The starting design is a 63-residue helical minibinder that lies against riboflavin kinase from a Hadesarchaea archaeon.

Target sequence: MSEDIELLLLLAEKGAAGSEVEVRLEDLAKELGCSRQTAHRRLVRLEKSGLIRRRLKGRRQLLEISERGRTSLQALLLRLEKTLRSTGSIRLTGTVTSGLGEGSYYMRIPHYMRQFEKVLGVRPYPGTLNVKLDRASEGKAAALREMPGTVVRGFKSETRTFGDVKVFLARLNGTETALIFPTRGHYRDVVEVISGRNLRRTLGLRDGDRVELEVIV

Starting design: SPEAQKRIRRIIFLALKILLRQRYRRNSKAFDKLLKKLEKAYETASDEEFFDEVRKIFREVMS

This is the structural model for those sequences.
Amino acid sequence: MSEDIELLLLLAEKGAAGSEVEVRLEDLAKELGCSRQTAHRRLVRLEKSGLIRRRLKGRRQLLEISERGRTSLQALLLRLEKTLRSTGSIRLTGTVTSGLGEGSYYMRIPHYMRQFEKVLGVRPYPGTLNVKLDRASEGKAAALREMPGTVVRGFKSETRTFGDVKVFLARLNGTETALIFPTRGHYRDVVEVISGRNLRRTLGLRDGDRVELEVIV
Amino acid sequence: SPEAQKRIRRIIFLALKILLRQRYRRNSKAFDKLLKKLEKAYETASDEEFFDEVRKIFREVMS
Repeated sequence: MSEDIELLLLLAEKGAAGSEVEVRLEDLAKELGCSRQTAHRRLVRLEKSGLIRRRLKGRRQLLEISERGRTSLQALLLRLEKTLRSTGSIRLTGTVTSGLGEGSYYMRIPHYMRQFEKVLGVRPYPGTLNVKLDRASEGKAAALREMPGTVVRGFKSETRTFGDVKVFLARLNGTETALIFPTRGHYRDVVEVISGRNLRRTLGLRDGDRVELEVIV
Repeated sequence: SPEAQKRIRRIIFLALKILLRQRYRRNSKAFDKLLKKLEKAYETASDEEFFDEVRKIFREVMS
């Protein structure tokens, strides 16, 4: 329950993960915004769940988070980190360019197209839009290449191995798109964008036009 | 419910404070600077603005 999570975090913030801490029940209740009776009930519930050890010393509570409690807390913190990463966005800016990008190559292969369709939610237009990044955006793209994203799996054919492609959902000038990072692609200053639509035609984009890409991470 | 929203806000605040303390264990100045930003946002911002500030602080903490 979120009440148990709140109390466990509060005790950890007070140092209870590394040592026994002394608190007054009245002070704890005030911090929790609840009655003394409710605070006591929450402490007893954590104790019965094996998440804390509790001793009484007069009017004080001597509290320490157990090993099971520390494991639960660590799992919670990892889930919150994952959630915070997935709800953020990274803004890239650059100019439309024509290039020898490898993205259009992948867009011609049914194995990749089926997976891109699942990521995009629509059948992809068989082509990419290439964006030459501003210098300030190059570092952000390098970070994205190292971050977790959706992986479109490669495959082996009789003659070659086709690599994985990492994908982030994005918006190009507000239009729903996805940013792709093929494993074998090595352009540090050019990124490749896919969509259900031909972006050049739909948005009237030509080489040299400035664009903004909001990448969902 | 409004009570659930307040609890979620507090959970996020406490969790990020713990993460900041762990990351900046050996750099009390950096910890204090980021903690002040977090506390100010928690005490004064709307829920939406607070969550945005949490994301900004979290991004700064990521390597």

The binder's first helix runs along the target's N-terminal helix, setting Arg7, Arg10 and Lys17 against glutamates and Ile11, Leu14 and Ala15 against the target's Leu9. Its third helix brings Val54 and Phe58 to the target's Leu84. All structures and binding effects here come from prediction rather than measurement.

## Variant 1

Problem: In which direction do glycine in place of the binder's Arg7, valine in place of Ile11 and leucine in place of Phe58 push predicted binding?

Solution: Steeply downward, with no reliable pose. Glycine cannot keep Arg7's salt bridges to the target's Glu3 and Glu6, and the other mutations shrink side chains that cover its Leu9 and Leu84. Any of these could contribute.

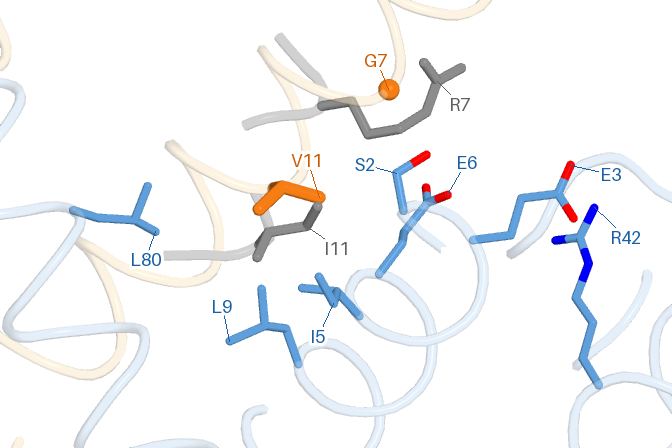
Valine in place of Ile11 and glycine in place of Arg7 near the target's Glu3, Glu6 and Leu9, with old side chains gray, new ones orange and target residues blue. In every panel, a dashed line is a polar contact in that particular model; the text goes by what most predictions agree on, which may be fewer bonds.

## Variant 2

Problem: Which way does predicted affinity move with glutamine in place of Arg7, asparagine in place of Leu19 and lysine in place of Arg59?

Solution: Far downward, and the placement becomes uncertain. Glutamine lacks arginine's charge, while asparagine puts a polar group where Leu19 meets the target's Leu77. Arg59 only grazes the target, so it probably matters less.

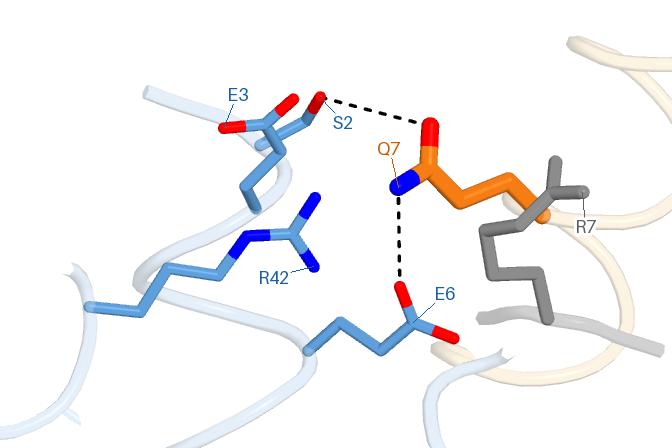
Glutamine in place of Arg7 near the target's Glu3 and Glu6.

## Variant 3

Problem: Is the variant with lysine in place of Arg7, asparagine in place of Arg10 and lysine in place of Phe58 a predicted gain, loss or neutral?

Solution: A large loss, without a dependable pose. Position 7 stays positive, but Arg10's salt bridge to the target's Glu6 is forfeited, as is the ring against its Leu84. Lysine at 7 cannot be judged separately.

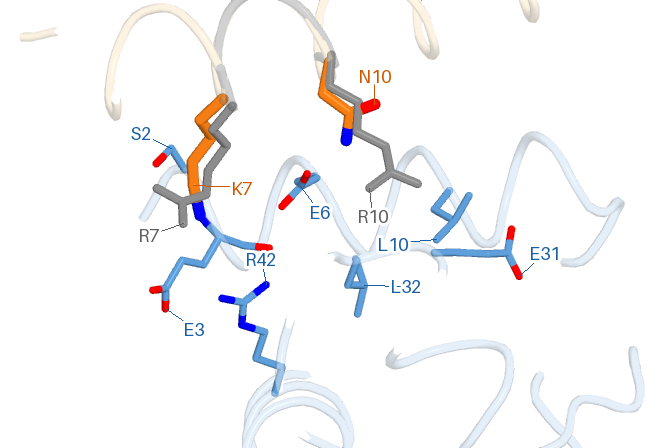
Lysine in place of Arg7 and asparagine in place of Arg10 near the target's Glu3, Glu6 and Glu31.

## Variant 4

Problem: Imagine the starting design with leucine in place of Ala15, aspartate in place of Arg26 and glutamate in place of Met62. How would its predicted affinity compare?

Solution: Much higher, making it the best design so far. Ala15 reaches only the target's Leu9, whereas leucine also meets Leu76, Leu77 and Leu80, plausibly filling a hydrophobic hollow. Glu62 turns a glancing contact with the target's Arg85 into a salt bridge, and Asp26 has no lasting contact. The credit cannot be divided, and all three carry forward.

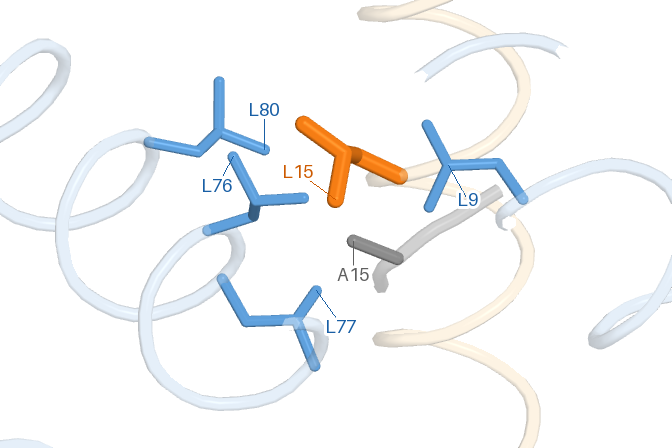
Leucine in place of Ala15 beside the target's Leu9, Leu76, Leu77 and Leu80.

## Variant 5

Problem: Does predicted binding get worse or better with glutamine in place of Ile8, leucine in place of Ile12, tyrosine in place of Phe58 and glutamine in place of Arg59?

Solution: Better, so all four join the best design so far. Tyrosine keeps phenylalanine's packing against the target's Glu81, Leu84 and Arg85 and adds hydrogen bonds to both charged residues. That is the likeliest cause, since the other three make little or no contact, though no variant isolates it.

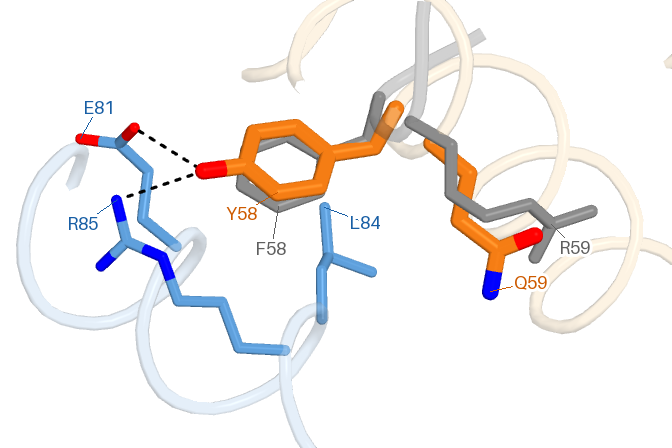
Tyrosine in place of Phe58 and glutamine in place of Arg59 near the target's Glu81, Leu84 and Arg85.

## Variant 6

Problem: Do valine in place of Arg25, tyrosine in place of Leu34 and lysine in place of Arg55 favor binding or disfavor it?

Solution: Neither, the prediction suggests, and they are not kept. Positions 25 and 34 lie off the interface. Lys55, like arginine, rests on the target's Leu84 and hydrogen-bonds to the backbone of its Ser86.

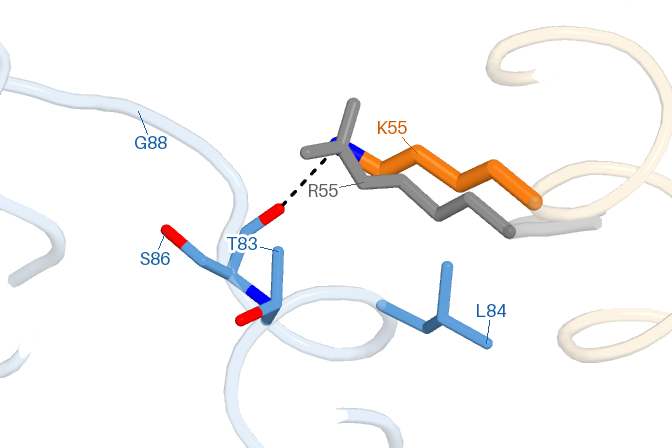
Lysine in place of Arg55 near the target's Leu84 and Ser86.

## Variant 7

Problem: In which direction do leucine in place of Arg7, proline in place of Arg10, asparagine in place of Leu14 and glutamate in place of Leu15 push predicted binding?

Solution: Sharply downward, with no trustworthy pose. Two charges facing the target's Glu6 disappear, two leucines covering its Leu9 turn polar, and proline may distort the helix.

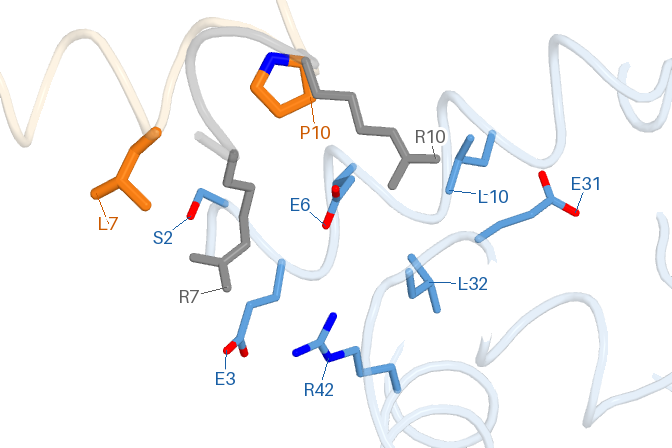
Leucine in place of Arg7 and proline in place of Arg10 near the target's Glu3, Glu6 and Glu31.

## Variant 8

Problem: Which way does predicted affinity move with asparagine in place of Arg7, histidine in place of Arg10 and tyrosine in place of Arg55?

Solution: Far downward. Asn7 only brushes the target's Glu3 and Glu6, and His10 offers Glu6 a hydrogen bond instead of a salt bridge, suggesting that this acidic patch needs long, positive partners. The binder also loses its backbone hydrogen bonds to the target's Glu31 and Ser86.

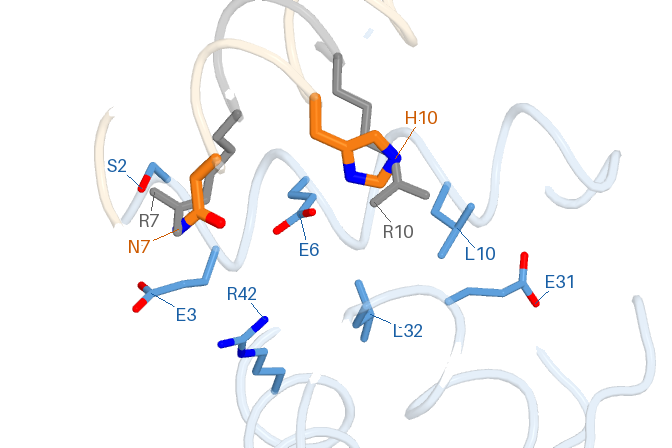
Asparagine in place of Arg7 and histidine in place of Arg10 near the target's Glu3 and Glu6.

## Variant 9

Problem: Do alanine in place of Ile11, glutamate in place of Leu14, serine in place of Ile18 and methionine in place of Glu62 make a predicted gain, loss or neutral change?

Solution: A heavy loss, leaving the pose unresolved. Three hydrophobic side chains around the target's Leu9 become small or polar, probably undoing that cluster. Methionine also gives up the salt bridge to the target's Arg85.

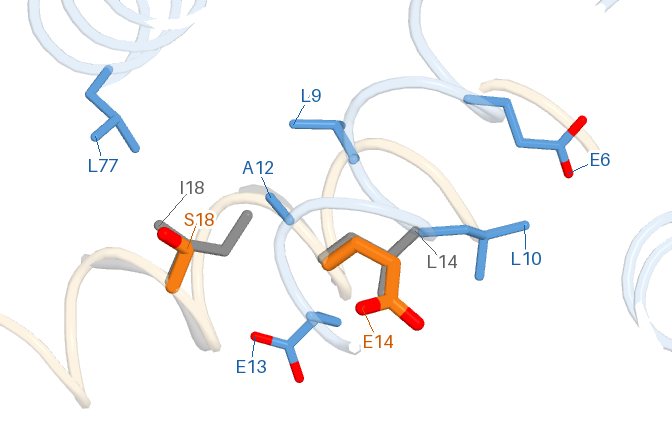
Serine in place of Ile18 and glutamate in place of Leu14 near the target's Leu9, Leu10 and Leu77.

## Variant 10

Problem: Imagine the best design so far with asparagine in place of Leu14, methionine in place of Arg21 and glycine in place of Val54. How would its predicted affinity compare?

Solution: Much lower, with no settled placement. Asparagine is a poor match for the target's Leu9 and Leu10, methionine cannot pair with its Glu13 as Arg21 does, and glycine leaves no side chain against its Leu84.

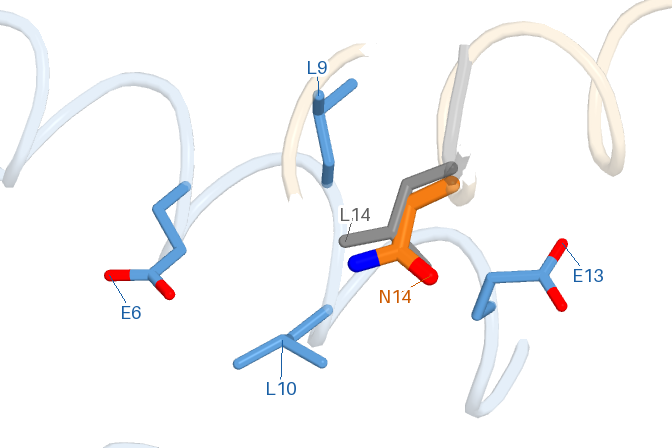
Asparagine in place of Leu14 near the target's Leu9 and Leu10.

## Variant 11

Problem: Does predicted binding get worse or better with leucine in place of Ile18, isoleucine in place of Ala45 and proline in place of Ser46?

Solution: Most likely neither, so the best design so far stands. Leu18 lets go of the target's Leu9 and Glu13 but holds Leu77, and a new hydrogen bond from the binder's Gln22 to the target's Gln74 may compensate. The two loop positions stay clear of the target.

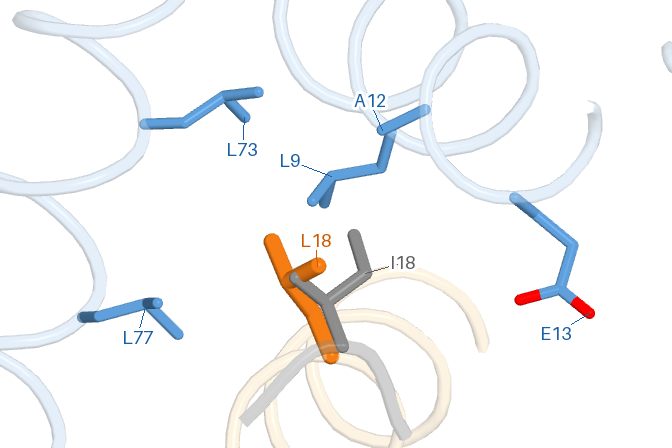
Leucine in place of Ile18 near the target's Leu9, Glu13 and Leu77.

## Variant 12

Problem: Do valine in place of Ile18, glutamine in place of Arg55, asparagine in place of Tyr58 and glutamine in place of Glu62 favor binding or disfavor it?

Solution: They strongly disfavor it in the model. The shorter Val18 hardly reaches the target's Leu9 and Leu77. Asn58 retains only the target's Leu84, Gln55 shifts its backbone hydrogen bond to that residue, and Gln62 loses the salt bridge to Arg85. Both helices seem to loosen.

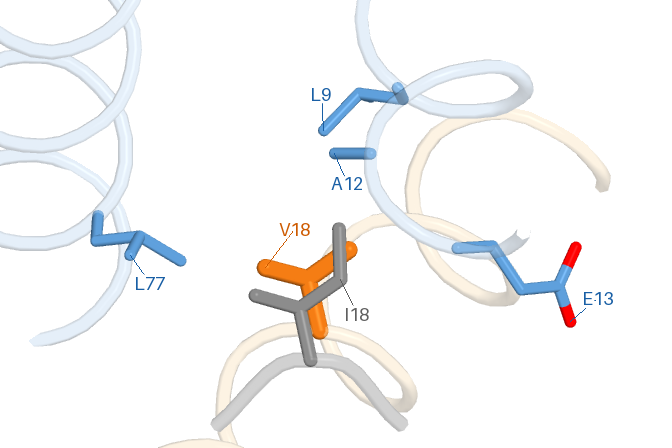
Valine in place of Ile18 near the target's Leu9, Ala12, Glu13 and Leu77.

## Variant 13

Problem: In which direction do methionine in place of Leu15, leucine in place of Ile18, aspartate in place of Asn27 and aspartate in place of Glu39 push predicted binding?

Solution: Nowhere much, and none is kept. Met15 preserves contact with the target's Leu9 and Leu76 and reaches Leu80, while Leu18 meets its Ala12 and Leu77. Similarly sized hydrophobic residues apparently serve here. Neither aspartate engages the target.

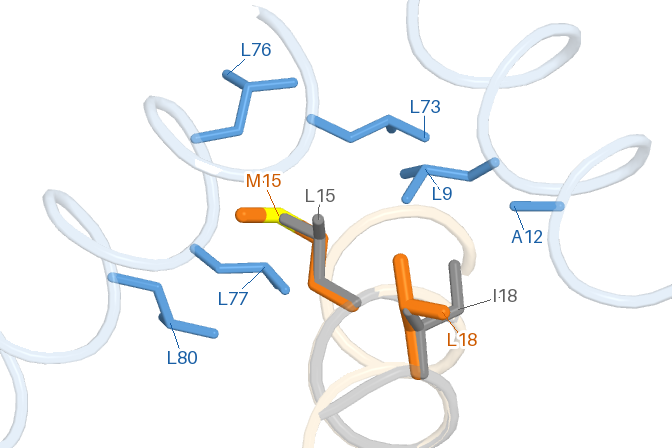
Methionine in place of Leu15 and leucine in place of Ile18 near the target's Leu9, Leu76, Leu77 and Leu80.

## Variant 14

Problem: Which way does predicted affinity move with threonine in place of Arg7, lysine in place of Arg10 and isoleucine in place of Leu14?

Solution: Steeply downward, with no credible pose. Lysine conserves charge, but threonine cannot form salt bridges to the target's Glu3 and Glu6. Isoleucine, branching closer to the backbone, may also fit its Leu9 and Leu10 less well.

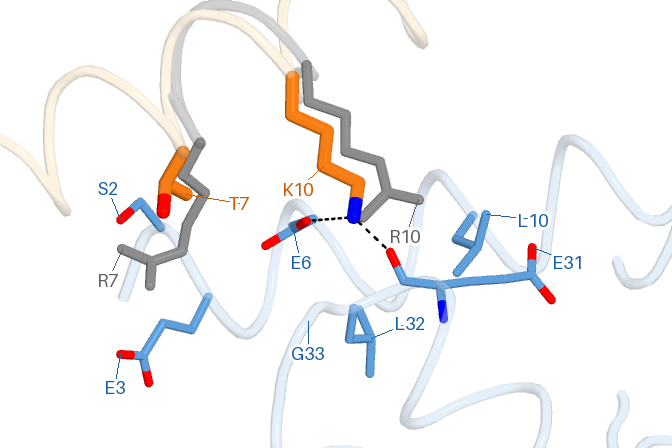
Lysine in place of Arg10 and threonine in place of Arg7 near the target's Glu3, Glu6 and Glu31.

## Variant 15

Problem: Do lysine in place of Arg10, leucine in place of Ile18, alanine in place of Lys36 and lysine in place of Arg55 make a predicted gain, loss or neutral change?

Solution: Neutral, so nothing carries forward. Lys10 reproduces the salt bridge to the target's Glu6 and the hydrogen bond to its Glu31 backbone, which points to positions 7 and 14 in the previous variant. Leu18 holds the target's Leu77, and Ala36 is off the interface. Lys55 loosens and two salt bridges elsewhere lapse, so contacts do not fully explain the tie.

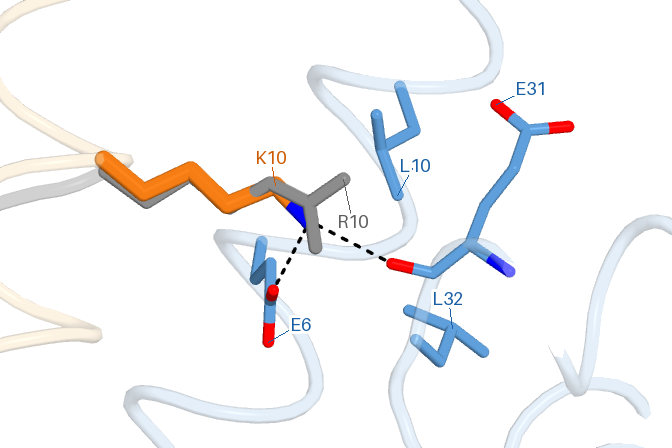
Lysine in place of Arg10 near the target's Glu6, Leu10 and Glu31.

## Variant 16

Problem: Imagine the best design so far with methionine in place of Arg7, alanine in place of Leu14, isoleucine in place of Val54 and tryptophan in place of Tyr58. How would its predicted affinity compare?

Solution: Much lower. Met7 still lies against the target's Glu3 and Glu6 but forms no salt bridges, suggesting that packing alone is insufficient. Ala14 loses the target's Leu10, Trp58 drops the hydrogen bonds to its Glu81 and Arg85, and Ile54 stays on its Leu84.

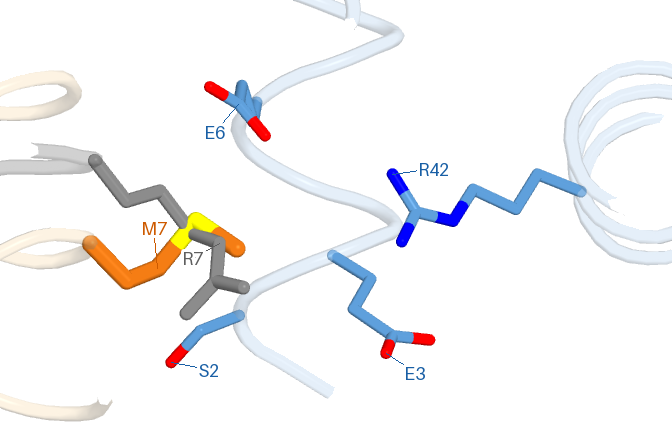
Methionine in place of Arg7 near the target's Ser2, Glu3 and Glu6.

## The best design

Variant 5 is best overall, with a confidently modelled interface and far better predicted binding than the starting design.

Final sequence: SPEAQKRQRRILFLLLKILLRQRYRDNSKAFDKLLKKLEKAYETASDEEFFDEVRKIYQEVES

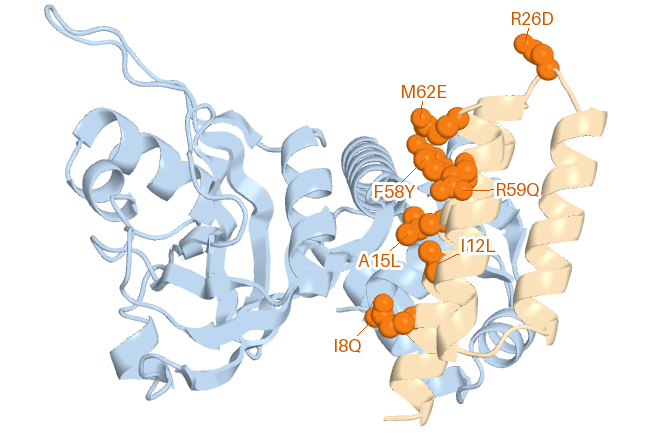
The final complex, with the target pale blue, the binder pale orange and side chains that differ from the start as orange spheres.

## What this target wants

The predictions favor long, positive side chains against the target's Glu3 and Glu6: arginine at binder position 7, and arginine or lysine at 10. Around the target's Leu9, Leu10, Leu76 and Leu77, they favor substantial hydrophobic residues: isoleucine at 11, leucine at 14, leucine or methionine at 15, and isoleucine or leucine at 18. On the third helix, they favor Val54 and arginine or lysine at 55 against the target's Leu84, tyrosine at 58 bonding to its Glu81 and Arg85, and glutamate at 62 pairing with that arginine.

They argue against removing the charge at 7 or 10, putting small or polar residues in the hydrophobic cluster, and giving up the ring at 58. Every variant that replaces Arg7 or Leu14 is predicted to bind far worse, although each carries other mutations too.